Biochemist: An exposed leucine on a target helix sits in the middle of this site. The target is a nucleotidyltransferase family protein from Hyphomonadaceae: MTARAFSPEVKASLLFTHEVLGESKAPWWLYGSAGRALLDVPSIIVRDIDILLSSEDALRLSQRTGWRNDADGGTDRFRSEHFIRQAPYGIDIEFMAGMQVQKHGHWSDFSFQTSRVVDFEGRAFRVPDLSEYLNMLDVSIGRRTQNVSR

The starting design is a 70-residue minibinder: MDAVERRIEELKEEFGEENLSLIPIPGYTLLIFPLEDRVERYLADHERGTVEPITRDEAMRLLKEYEASQ

Predicted starting complex, target first:
Amino acid sequence: MTARAFSPEVKASLLFTHEVLGESKAPWWLYGSAGRALLDVPSIIVRDIDILLSSEDALRLSQRTGWRNDADGGTDRFRSEHFIRQAPYGIDIEFMAGMQVQKHGHWSDFSFQTSRVVDFEGRAFRVPDLSEYLNMLDVSIGRRTQNVSR
Amino acid sequence: MDAVERRIEELKEEFGEENLSLIPIPGYTLLIFPLEDRVERYLADHERGTVEPITRDEAMRLLKEYEASQ
């Protein structure tokens, strides 16, 4: 099979994402449906692009682009310091940084500990293991009222 | 629409399609609904034609076994 048969909008959005994150100083991850689709899971339909990056890189991204930080304080179990959403090709690209989760009254930082590097049109994307993605979904209680995966 | 698809549509109506994340792996699909106060988890078994509740630990074990086989 050739490269995934993504819609032109998804393809353009992935390439755009990689380019705008080219000045990042720390690792960043492509997760969610787009990350799974790049691992060649053919039944996944990509509806948006989800990025987890460092708070420092998110701040630099906002400063470089003028894009607004729309972080809204999250829920009582999940929040982020930065949330940026752009849709230059009609597909939401969501950049999140400083993710924290609460358990038993204690907030702790969330980050991915695994990565697989996947090539898409000569660009490397870092994708976490499925078990880490499942863990992220599990701690995202109340996601509908928060700024992640909207 | 087969029985699995019908059952999944019923779950979407019950828990809200906007809350659903799908994690397909060969032979199975995990359906994850992070709600306001809990996470609802179901496993679609495409060979058996069933869609049944699954615990977090069972779902995690399933994904880790699949990833280890890759």

Structural biologist: That is the target's Leu134, flanked by Leu130 and Leu137. The structures and the direction of each binding change are computed, with no measurement to confirm them. Each mutant is compared with the parent sequence, meaning the best binder design so far.

Biochemist: How does p.Ile25Phe/p.Asp37Asn affect the bound state?

Structural biologist: It is predicted to be destabilised. The binder's Ile25, on strand 1, only grazes target Leu130, as its loop residue Asp37 does target Ile141. The mutant cannot be placed reliably, and such marginal contacts don't explain why.

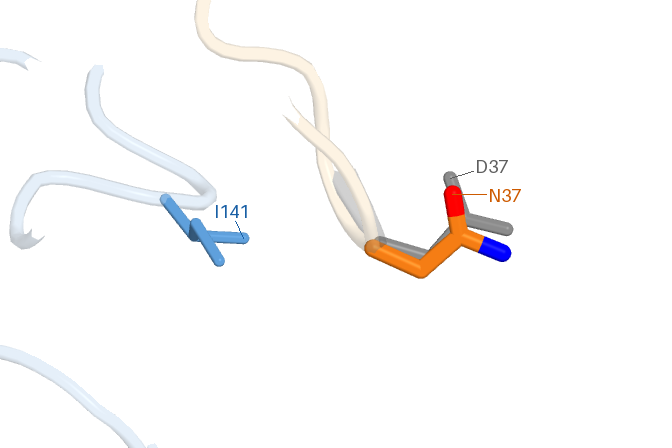
The p.Asp37Asn edit near target Ile141, overlaid on the parent pose, with the old side chain gray, the new orange and the target blue. These views use one predicted model apiece and draw its polar contacts as dashes; the text follows the consensus of the predictions, so the two can differ.

Biochemist: Would p.Ile23Met/p.Leu63Gln be expected to raise or lower binding?

Structural biologist: Lower it sharply, by prediction. The binder's Ile23 on strand 1 and Leu63 on helix 2 both cover target Leu130 and Leu134, and Ile23 also meets target Tyr133. No convincing pose remains. Polar glutamine probably suits that greasy patch poorly, but either edit could be responsible.

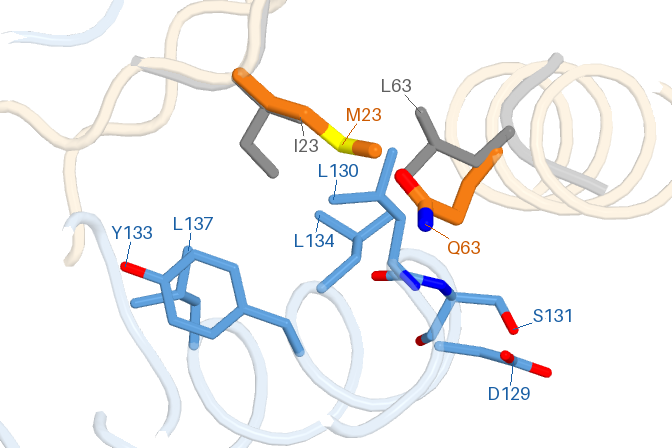
The p.Ile23Met/p.Leu63Gln edits overlaid on the parent pose, by target Leu130, Tyr133 and Leu134.

Biochemist: Would p.Arg38Ile tighten or loosen the grip on the target?

Structural biologist: Loosen it, as modelled. This binder loop arginine hardly reaches target Ile141, and the mutant's placement is uncertain, so the contacts offer no explanation.

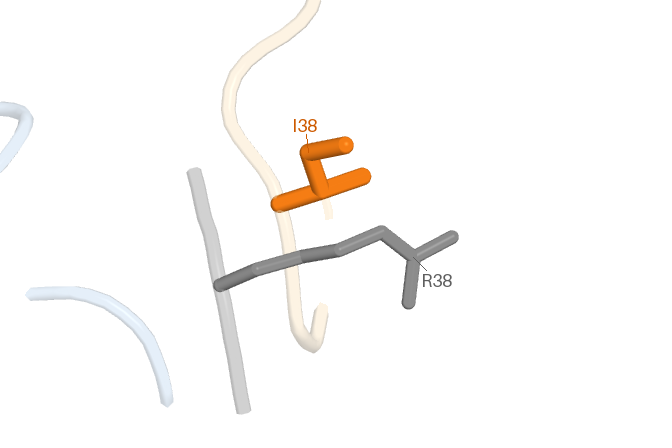
The p.Arg38Ile edit, with no target residue near enough to draw.

Biochemist: What does p.Ala59Met do to the bound state?

Structural biologist: The computed complex is less stable. Binder Ala59, on helix 2, just brushes target Leu134, and methionine gives no dependable pose. There may be too little room for a long side chain.

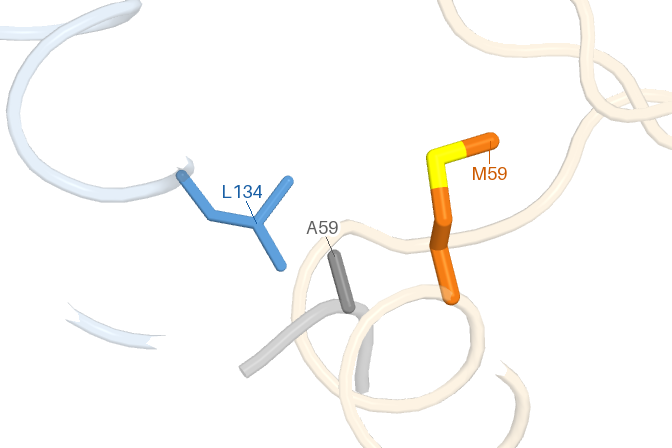
The p.Ala59Met edit beside target Leu134.

Biochemist: Should p.Ser21Pro/p.Arg56Met raise or lower binding?

Structural biologist: Predicted binding falls. Binder Ser21 rests on target Leu137, while binder Arg56 hydrogen-bonds to target Asn135 and forms a salt bridge with target Asp138. The mutant has no clear pose. Proline may distort strand 1 and methionine removes the charge, but their effects can't be separated.

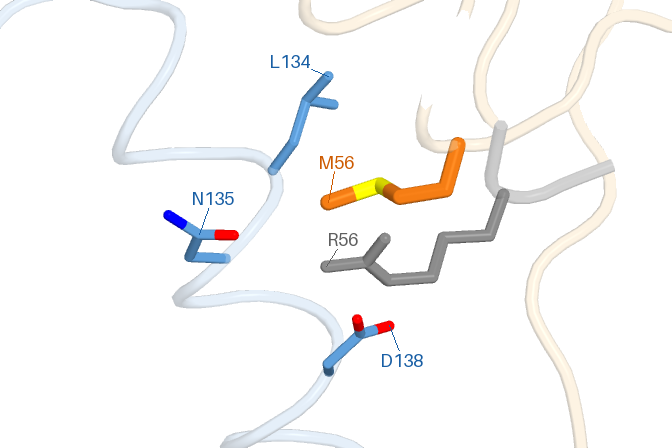
The p.Arg56Met edit with target Leu134, Asn135 and Asp138.

Biochemist: Does p.Arg56Glu tighten or loosen the grip?

Structural biologist: It is predicted to loosen it greatly. No trustworthy pose emerges, but glutamate on helix 2 would face target Asp138, presumably turning attraction into repulsion.

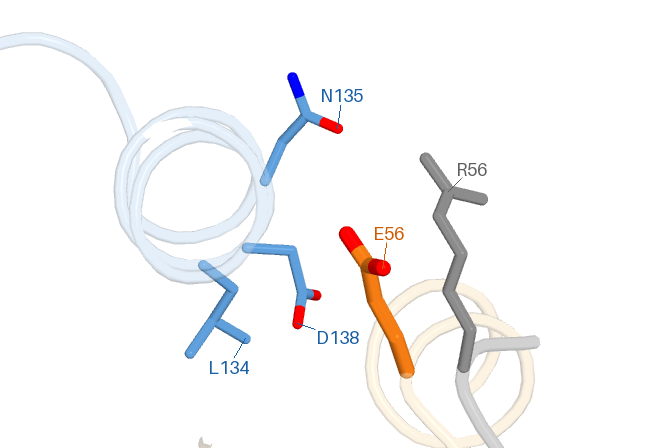
The p.Arg56Glu edit with target Leu134, Asn135 and Asp138.

Biochemist: How would you characterise the bound state with p.Val39Met/p.Tyr66Met?

Structural biologist: Destabilised, in the model. The binder's Val39 on strand 3 lies against target Asp138 and Ile141, and its Tyr66 on helix 2 against target Leu130. Flexible methionines may fit less snugly, though the new pose is unresolved and neither edit is isolated.

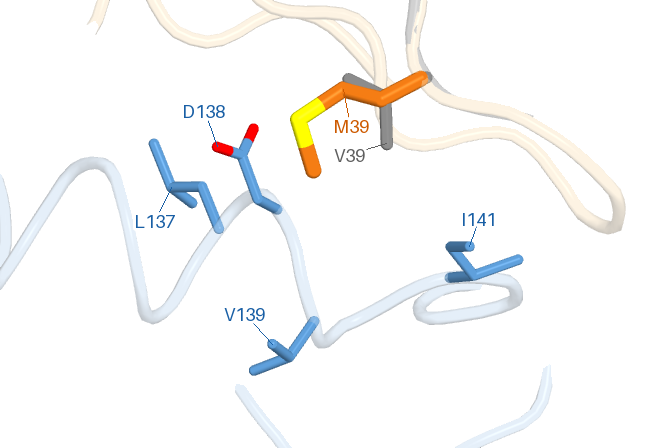
The p.Val39Met edit overlaid on the parent pose, near target Leu137, Asp138 and Ile141.

Biochemist: Would p.Leu63Val raise or lower binding?

Structural biologist: Raise it, the prediction says, and this becomes the parent sequence. Valine keeps target Leu130 and Leu134 covered and adds Ser131. Binder Ser21 gains a hydrogen bond to target Tyr133, although binder Pro24 leaves target Ile44. A smaller, still hydrophobic side chain may let helix 2 settle closer.

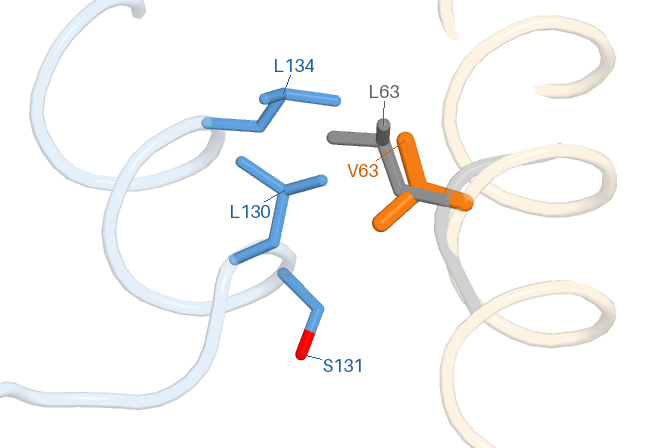
The p.Leu63Val edit with target Leu130, Ser131 and Leu134.

Biochemist: Is the grip tighter or looser with p.Arg41Met?

Structural biologist: It is expected to be looser. Binder Arg41, on strand 3, forms a salt bridge with target Asp138, whereas methionine finds no lasting contact. Binder Tyr66 also slips off target Leu130. The charge pair seems to matter here.

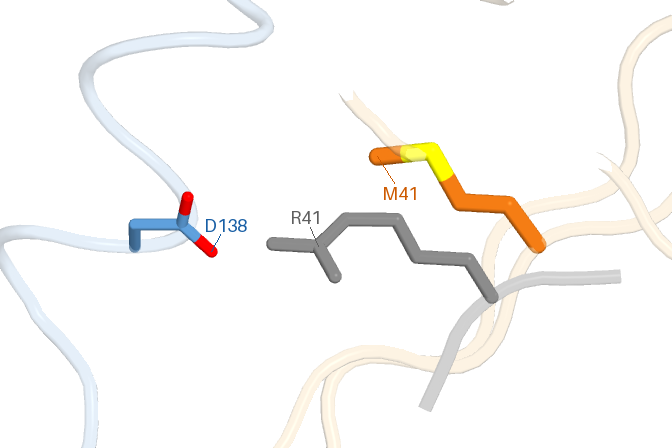
The p.Arg41Met edit beside target Asp138.

Biochemist: What is the impact of p.Pro34Gln/p.Glu67Asp on the bound state?

Structural biologist: It is predicted to be stabilised, so both edits join the parent sequence. On binder strand 2, proline scarcely reaches target Leu137. Glutamine lies against that leucine and hydrogen-bonds to its backbone and to target Ser140.

On binder helix 2, Asp67 keeps glutamate's hydrogen bonds to target Leu130 and Ser131, remains near the like-charged target Asp129, and adds a backbone hydrogen bond to target Arg116. Elsewhere, binder Tyr66 gains a hydrogen bond to target Asp40, while those to target Tyr133 and Asn135 go. Either edit could supply the benefit.

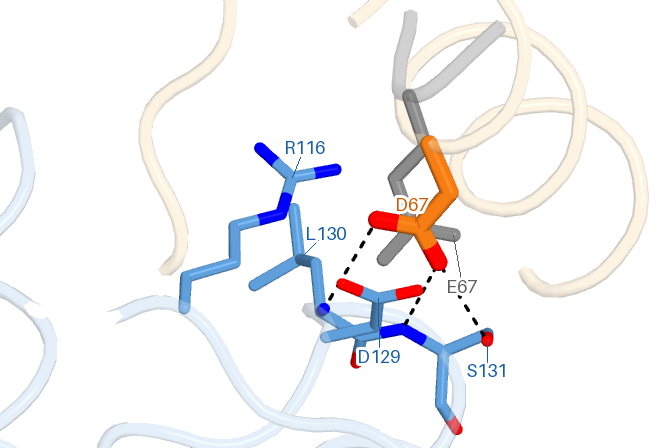
The p.Glu67Asp edit with target Arg116, Asp129, Leu130 and Ser131.

Biochemist: Would you expect p.Tyr66Pro to raise or lower binding?

Structural biologist: Computed binding drops steeply. The tyrosine bonds to target Asp40 and leans on target Leu130, while proline yields no credible pose. Besides removing the ring, it probably disrupts helix 2 right beside the binder's Asp67.

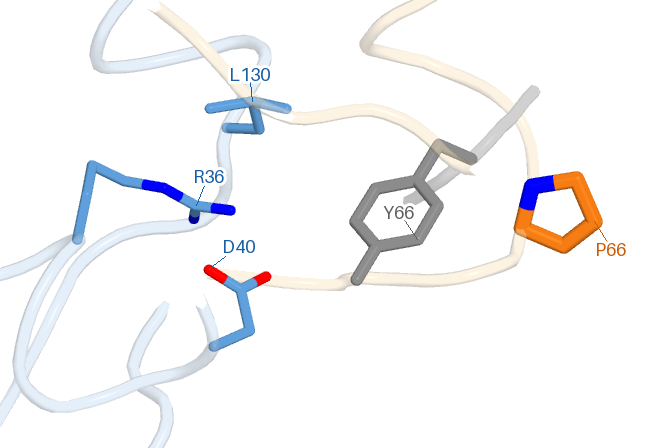
The p.Tyr66Pro edit overlaid on the parent pose, with target Arg36, Asp40 and Leu130.

Biochemist: Would p.Gln34Lys tighten or loosen the grip?

Structural biologist: Loosen it, by prediction. Lysine still touches target Leu137 and bonds to target Ser140, but loses the hydrogen bond to the leucine's backbone. The binder's Ser21, Ile23 and Tyr66 shed contacts too. Glutamine's amide appears better matched to that backbone.

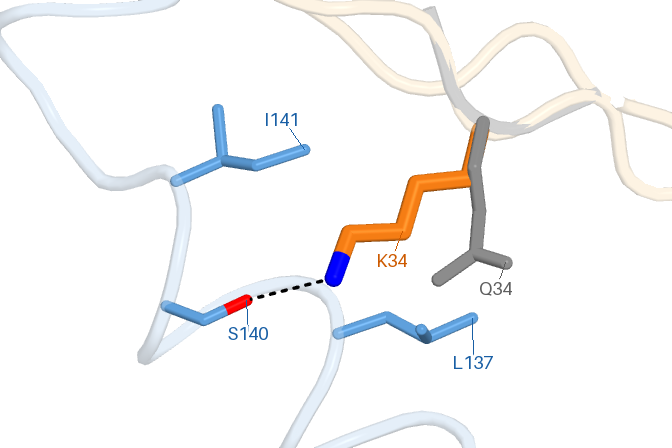
The p.Gln34Lys edit, with the old binder overlaid on the new pose, by target Leu137, Ser140 and Ile141.

Biochemist: How does the bound state respond to p.Pro24Val/p.Arg56Phe?

Structural biologist: The modelled complex is stabilised, and both edits enter the parent sequence. On binder strand 1, proline touches target Val41, and valine reaches target Ile44 as well. Binder Phe56 trades the salt bridge for packing against target Leu134 and Asp138. Broader hydrophobic cover plausibly compensates, especially as binder Arg41 still pairs with that aspartate, but neither edit can be credited alone.

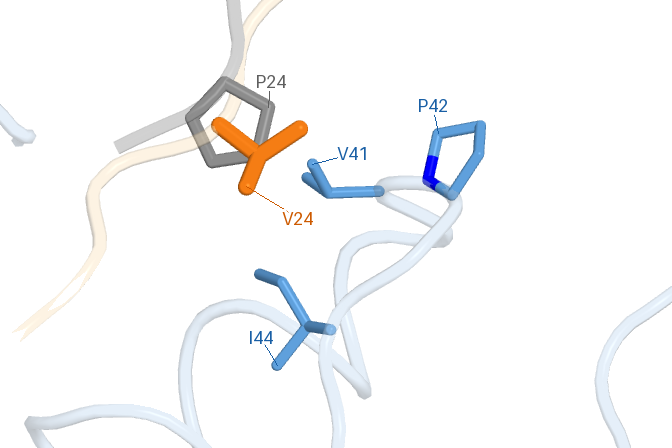
The p.Pro24Val edit with target Val41, Pro42 and Ile44.

Biochemist: Does p.Leu20Met raise or lower binding?

Structural biologist: Neither; predicted binding is about the same, and the parent sequence stays. This strand 1 leucine skims target Arg144, and methionine merely skims target Arg47 too.

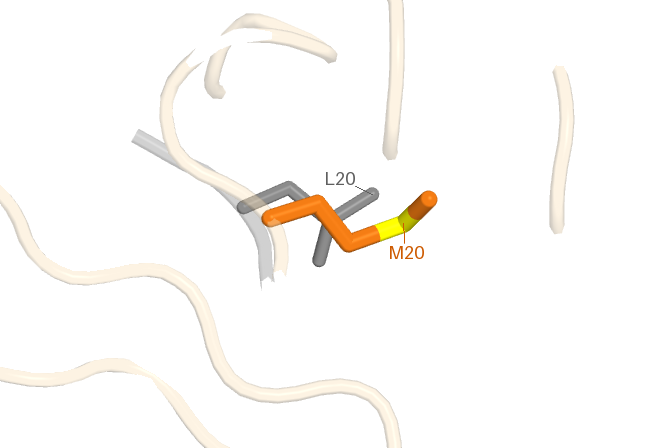
The p.Leu20Met edit, with no target residue near enough to draw.

Biochemist: Would p.Val24Glu/p.Gln34Leu tighten or loosen the grip?

Structural biologist: Loosen it greatly, as computed. Binder Glu24 keeps target Ile44 but loses target Val41. Binder Leu34 still meets target Leu137, but its side chain cannot hydrogen-bond there or to target Ser140. Binder Ile32 also loses target Leu134. Charge on a hydrophobic patch and the missing amide may both cost, despite a new hydrogen bond from binder Asn19 to target Arg144.

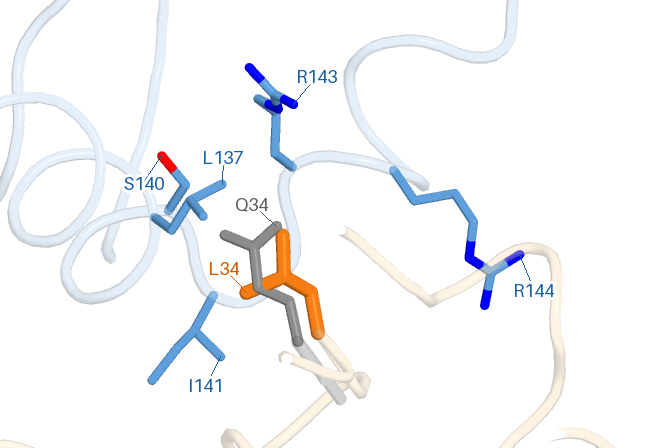
The p.Gln34Leu edit with target Leu137, Ser140 and Arg144.

Biochemist: And the bound state with p.Lys64Arg?

Structural biologist: Essentially unaltered in the prediction, so the edit is not kept. The helix 2 lysine rests on target Ser131, which arginine only brushes, and binder Asp67 loses its bond to target Arg116. Neither contact seems decisive.

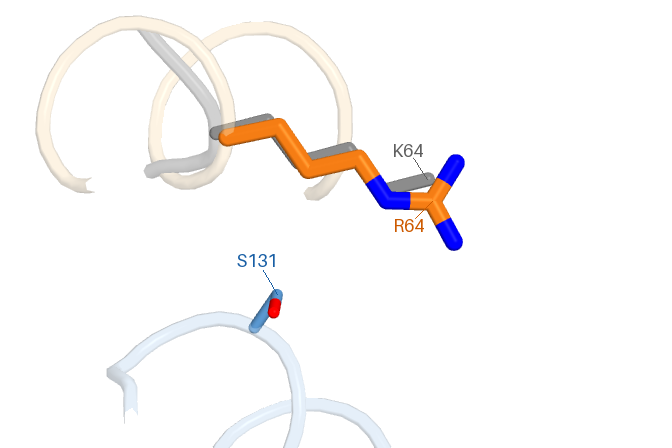
The p.Lys64Arg edit beside target Ser131.

Biochemist: Which design comes out best overall?

Structural biologist: The one carrying p.Pro24Val/p.Pro34Gln/p.Arg56Phe/p.Leu63Val/p.Glu67Asp. It is predicted to bind far better than the start, with a confidently modelled interface: MDAVERRIEELKEEFGEENLSLIVIPGYTLLIFQLEDRVERYLADHERGTVEPITFDEAMRLVKEYDASQ

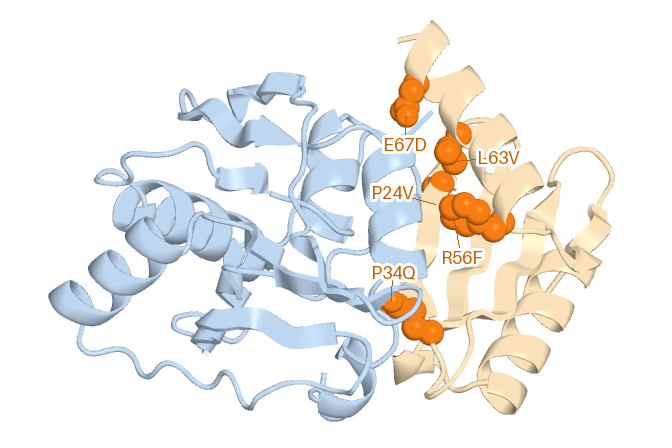
The final complex, with the target pale blue, the binder pale orange and side chains that differ from the start as orange spheres.

Biochemist: So what does this target want from a binder?

Structural biologist: The predictions favour hydrophobic cover over the target's Leu130, Leu134 and Leu137, supplied by the binder's Ile23, Ile32, Phe56, Met60, Tyr66 and a compact Val63. Binder Val24 extends that cover to target Val41 and Ile44.

Around it, they favour specific polar partners: glutamine at binder position 34 for the target's Leu137 backbone and Ser140, arginine at 41 for target Asp138, and an acidic residue at 67 for the backbone of target Leu130 and Ser131. They disfavour an acid at binder position 56, methionine at 41 or 59, lysine at 34, isoleucine at 38 and proline at 66. Polar replacements at 24 and 63 also look best avoided, though that evidence comes only from paired edits.